Side-chain requirements of a minibinder for a Bradyrhizobium metallophosphoesterase family protein

The site on this Bradyrhizobium metallophosphoesterase family protein posed a mixed chemical problem: its strands offered backbone groups needing hydrogen bonds and hydrophobic side chains needing cover, among loops and helices bearing polar and charged residues.

Target sequence: MAQFRLTQISDTHLARRLKILTDNFHRVSEHIDATRPDLVLNSGDVSFDGPTSRDDLVFAKELHAALPVDCRYLPGNHDIGDNPTEVAVAPAQLPTDETCKAFTSVLGEDRWRFEAAGWCLIGLNSLIMNTGLDSEAEQFDWL

Starting binder, 63 residues: MSARRYLIFLSLPIPEAEEDLEGDEDFESDDPEYAELAVVKVAEIVIDEDGEVTVRTYRIRRR

Modelled complex:
Amino acid sequence: MAQFRLTQISDTHLARRLKILTDNFHRVSEHIDATRPDLVLNSGDVSFDGPTSRDDLVFAKELHAALPVDCRYLPGNHDIGDNPTEVAVAPAQLPTDETCKAFTSVLGEDRWRFEAAGWCLIGLNSLIMNTGLDSEAEQFDWL
Amino acid sequence: MSARRYLIFLSLPIPEAEEDLEGDEDFESDDPEYAELAVVKVAEIVIDEDGEVTVRTYRIRRR
């Protein structure tokens, strides 16, 4: 079987207004260009404030789309809101059907699967678990 | 039927990095929240020709 190389990144927290985070991403881009994996996965906190700022999602997509390697994405709490079982006190942004749809409309599927080198690779949106959202039920159906 | 082997990725942060990719020194920021958000975590995952998986974790910092 052929080798399969995946570079997983997280916590890029991208926003057009935050240059320092863009500079960090340029370091990621240099690394990707030098190593040329088969796939890049950003497993969450892709954007700085996805629920409030669609441009944060759009900018993050622009930077990832410029990479020389295909990308897949999973959302973090900065992208769609905090999972309710992990937030015990002051309310933060919770995931909603609207914040999830905003994410998927820009960054694509928040659940996916494919096969590589004899393995089945599966990405799941764990932030919507126990939320009661339609998206949660749809994810279970999808499995 | 044959056994299926799965790698499952969740909406979770990458674990604490074992090493820095370039051995960066301090990353400075006036905003504590901003400084915490300025570190990108990386995991290099390789499935080799025999189907064995290796994982190494890093942080990418400014120079």

All structures, and all judgments of whether binding rose, fell or held, were computed rather than measured. Each step altered the template, meaning the best design so far.

Per the model, P13E with Y34L probably boosted affinity, and the pair entered the template. In a binder loop, Pro13 had hardly reached the target, whereas the Glu13 backbone hydrogen-bonded to target Gln8. Neighbouring Leu12 gained a backbone bond to target Ser43, although binder Ser11 lost one to target Leu124. In the binder helix, Leu34 covered target Leu18 and Ile20 as tyrosine had. Removing proline may have freed the loop, but neither substitution was tested alone.

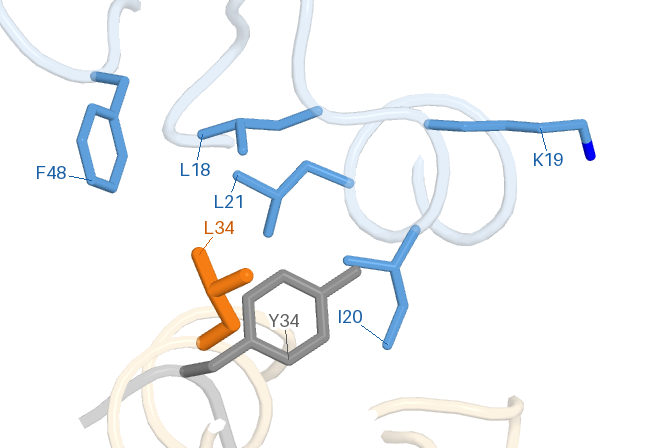
Y34L is shown near target Leu18 and Ile20, with the old side chain gray, the new one orange and target residues blue. Here and below, any dashes link polar atoms that lie close in one sampled model; the text follows the consensus of the predictions, so the two can differ.

The next step made F9W, with no net effect on predicted binding. Both rings, projecting from the binder's first strand, lay against target Leu6, Leu41, Trp112 and Leu121. Tryptophan added a hydrogen bond to target Gln8, perhaps offset by one lost between binder Glu44 and target Thr7. Phe9 stayed.

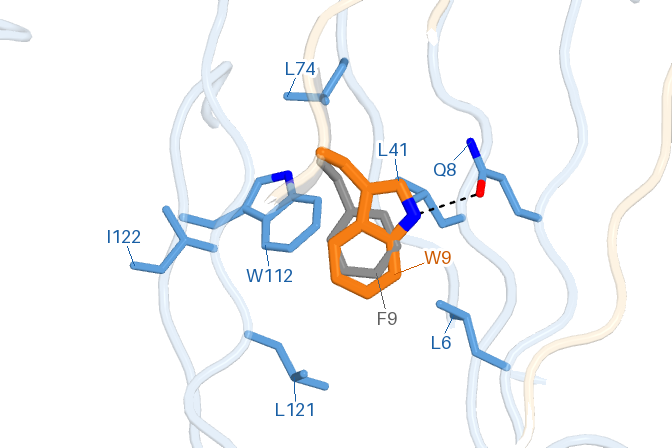
F9W is shown among target Leu6, Gln8, Leu41, Trp112 and Leu121.

Our model estimated that E13G boosted binding, and it was carried forward. Gly13 itself only grazed target Gln8, but the backbone of binder Leu12 gained hydrogen bonds to target Gln8 and Ser43. The order from proline through glutamate to glycine suggested that backbone freedom helped this loop settle.

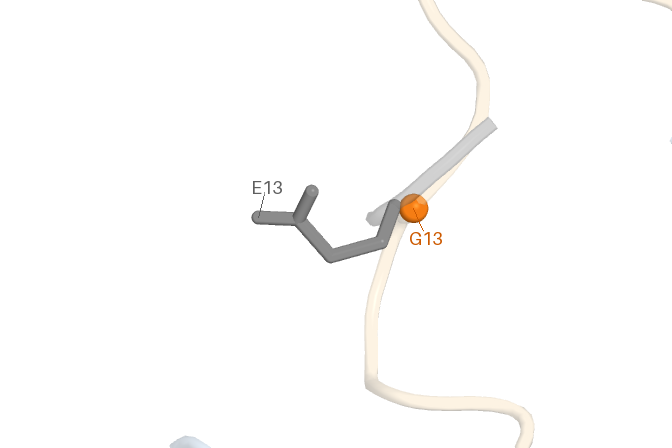
E13G is shown with no target residue close enough to be drawn.

The binder was altered by L10I and R62V. Its predicted grip stayed as it was, and so did the template. On the first strand, Ile10 kept contact with target Ser126 but lost Leu124. In the terminal loop, Val62 met target Ile20 and Asn24 as arginine had, suggesting that these contacts needed no charge.

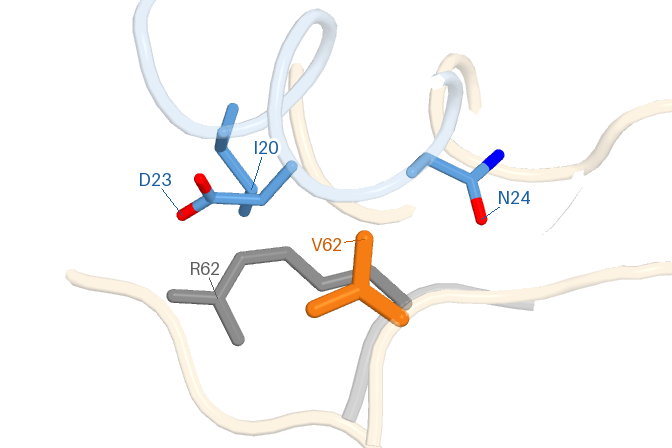
R62V is shown beside target Ile20, Asp23 and Asn24.

Once V39P and R62H were made, the binder was expected to grip about as tightly as the template, and neither was kept. Loop position 39 remained at the margin of the interface. His62 hydrogen-bonded to target Asn24 but gave up Ile20, possibly an even exchange.

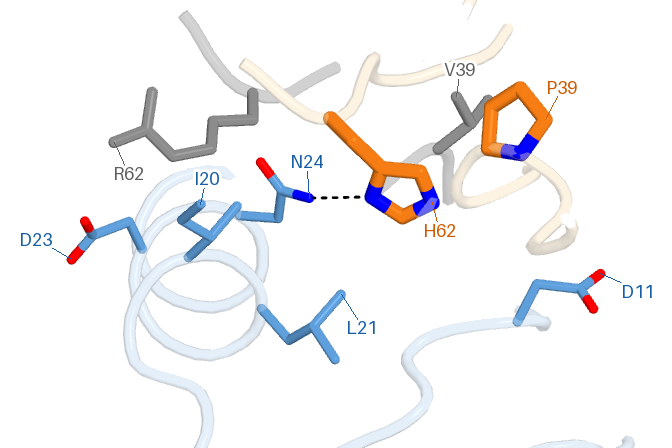
R62H and V39P are shown with target Asp11, Ile20 and Asn24.

Per the model, Y6V with V42F probably lowered affinity, and both were dropped. On the first strand, Val6 retained target Ile122 but lost the tyrosine's contact with Cys120. On the second, Phe42 reached beyond target Ile9 to Thr7, Val28 and His31, while binder Leu12 and Ile60 lost backbone hydrogen bonds. Either reduced coverage or crowding by the new ring could have been responsible.

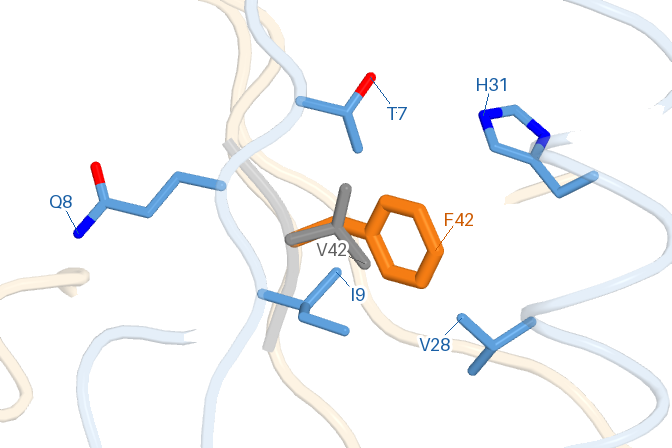
V42F is shown among target Thr7, Ile9, Val28 and His31.

The binder was changed by R5W and L7R. A large predicted impairment followed, and the template stood. Both first-strand positions kept their backbone pairing and their contact with target Trp119, although Trp5 lacked the arginine's hydrogen bond to the backbone of target Gly118. Arg7 put a charge where leucine had covered target Trp119 and Leu121. Burying charge against nonpolar groups is costly, making this a plausible cause, though it was not isolated.

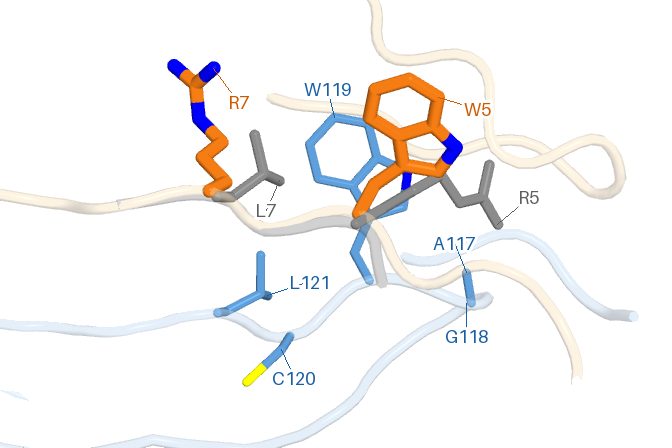
L7R and R5W are shown beside target Gly118, Trp119 and Leu121.

Our model estimated that K41R with E49R did not change binding, so neither was retained. Second-strand position 41 kept its backbone bond to target Ser10. Loop residue 49 traded target Met1 for Ala2 and Ala117, but binder Ile47 lost its own contact with Ala117.

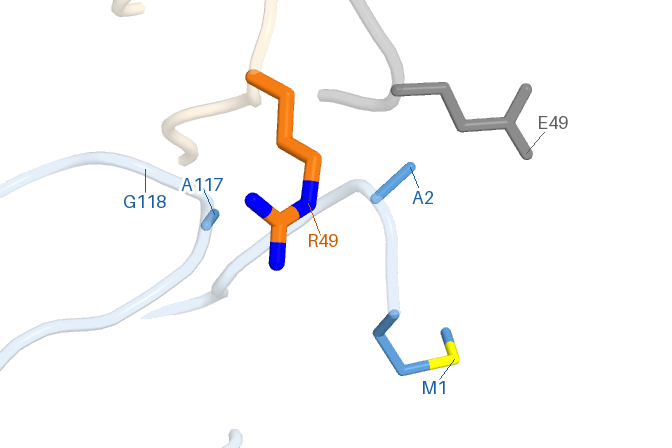
E49R is shown near target Met1, Ala2 and Ala117, with the old binder laid onto the new pose.

The binder was altered by V46E and R62P. Its modelled grip tightened, and both joined the template. On the second strand, Glu46 kept the valine's contact with target Arg5 and added Ala2, though no salt bridge appeared. Pro62 still rested against target Ile20 and Asn24 but lost the backbone bond to Asn24. Proline may have steadied the terminal loop, but the contacts did not clearly explain the gain.

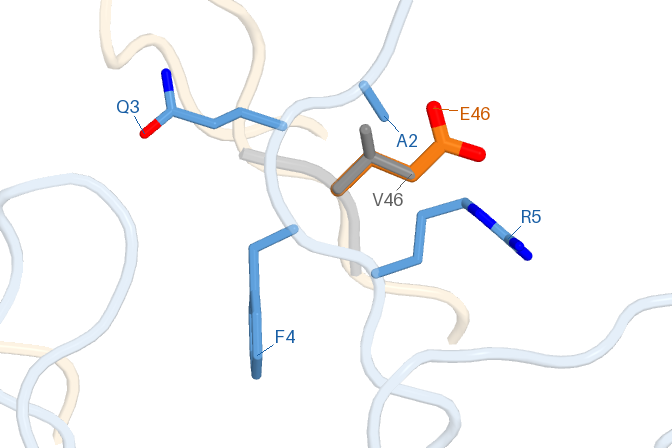
V46E is shown beside target Ala2, Gln3, Phe4 and Arg5.

With L21M and E49Q, the binder was expected to hold about as tightly as the template, which was retained. Met21 only brushed target His31, against which leucine had rested, and position 49 stayed marginal to target Met1 and Gln3. Both loop positions appeared peripheral.

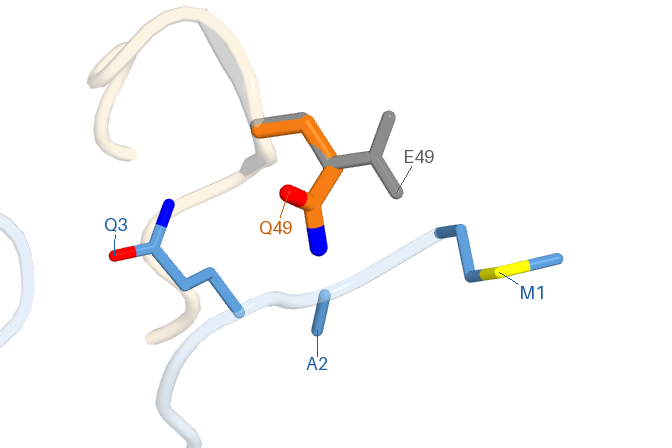
E49Q is shown near target Met1, Ala2 and Gln3.

Per the model, S11L with E44N probably lowered affinity, and the pair was set aside. Binder Ser11 had hydrogen-bonded to the backbones of target Pro75 and Ser126. Leucine, lacking a hydroxyl, merely lay against target Gly76 and Leu127, and binder Leu12 lost backbone bonds too. On the second strand, Asn44 preserved the hydrogen bonds to target Thr7 and His31, so the loop disturbance seemed the likelier cause.

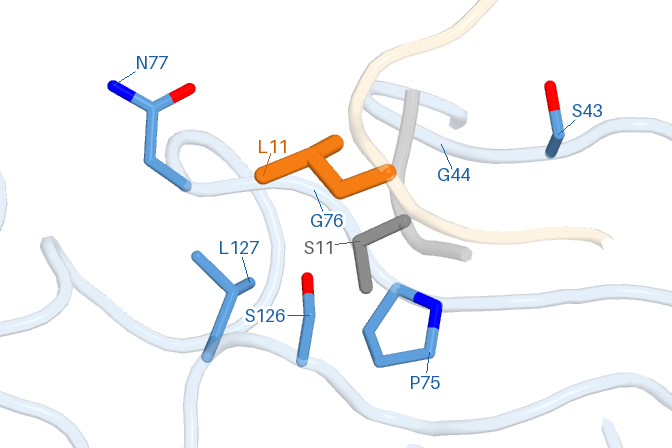
S11L is shown among target Pro75, Gly76, Ser126 and Leu127.

The following step made E46L, with no net effect on computed binding. Leucine kept contact with target Arg5 and touched Gln3 instead of Ala2. Glu46 stayed, but the tie argued that its negative charge was dispensable.

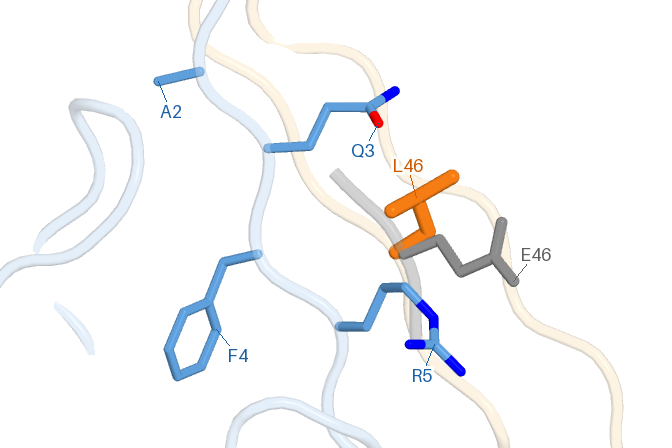
E46L is shown beside target Ala2, Gln3 and Arg5.

Our model estimated that A43S did not change binding. This second-strand position kept its backbone bond to target Gln8, and the serine's added contact with that residue brought no evident benefit. Ala43 remained.

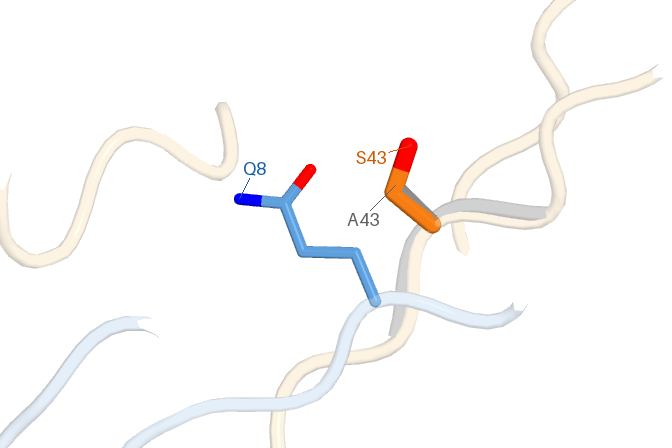
A43S is shown next to target Gln8.

The binder was altered by E44V and I45W. Its predicted grip was unchanged, and neither was adopted. Val44 gave up the hydrogen bonds to target Thr7 and His31. Next along the strand, Trp45 kept the isoleucine's backbone and side-chain contacts with target Leu6 and added a hydrogen bond to Gln8. The effects may have cancelled, or both may have been small.

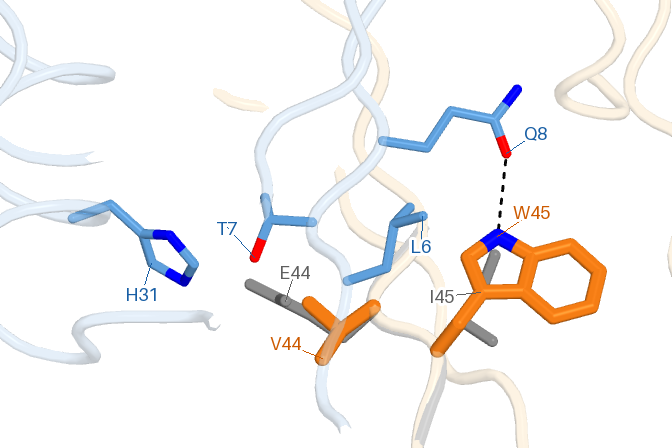
I45W and E44V are shown with target Leu6, Thr7, Gln8 and His31.

Once K41H was made, the binder was expected to grip about as tightly as the template, so Lys41 stayed. Histidine added contact with target Asp11 and, like lysine and arginine, paired through its backbone with target Ser10. The backbone seemed to matter more here than the side chain.

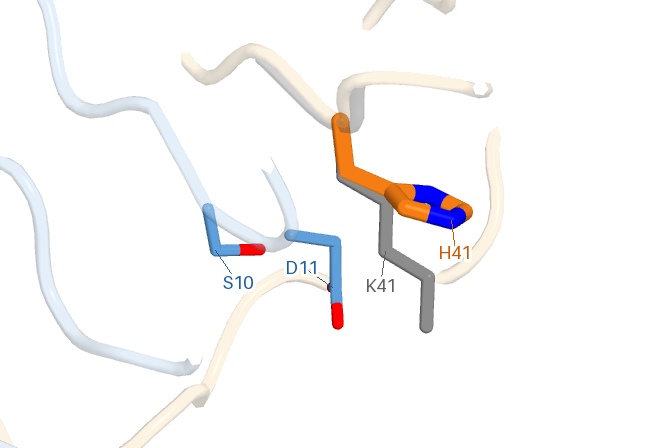
K41H is shown beside target Ser10 and Asp11.

Per the model, E44W with P62E probably lowered affinity sharply, and both were rejected. Trp44 lost the hydrogen bonds to target Thr7 and His31 and instead lay across Arg5, Thr7, Thr35 and Pro37. Binder Glu62 left target Ile20 and approached Asp23. Since the Val44 variant had tolerated losing the same bonds, tryptophan's bulk or the meeting of two acidic side chains seemed better explanations, but this step could not separate them.

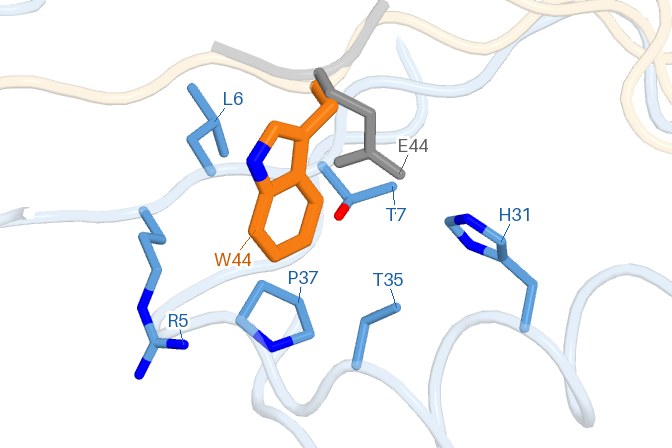
E44W is shown among target Arg5, Thr7, His31, Thr35 and Pro37.

The best design carried P13G, Y34L, V46E and R62P. It was predicted to bind far better than the starting binder, with a confidently modelled interface.

Final sequence: MSARRYLIFLSLGIPEAEEDLEGDEDFESDDPELAELAVVKVAEIEIDEDGEVTVRTYRIRPR

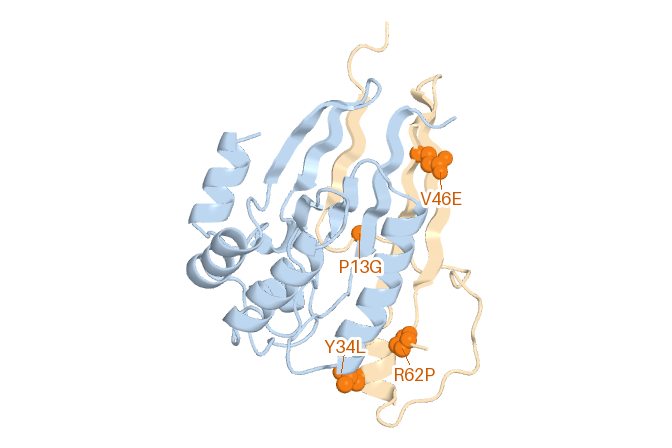
The whole final complex is shown with the target pale blue, the binder pale orange and side chains that differ from the start as orange spheres.

Overall, the predictions favored a binder that paired two strands with the target, one along target Cys120 to Leu124 and the other along Gln3 to Ser10. Hydrophobic binder residues carried much of this interface: Tyr6, Leu7 and an aromatic residue at position 9 on the first strand, and Val40, Val42, Ile45 and Ile47 on the second. In the loop after the first strand, the predictions favored a small hydrogen-bonding serine at 11 and a flexible glycine at 13. Nonpolar Leu34 and Pro62, each introduced alongside another substitution, covered target Ile20, while binder positions 41, 43, 46 and 49 tolerated the alternatives tried.

The features the predictions disfavored were all inferred from paired substitutions. In the binder, these were charge at position 7, a smaller residue at 6, large rings at 42 or 44, loss of the hydroxyl at 11, and an acidic residue at 62 beside target Asp23.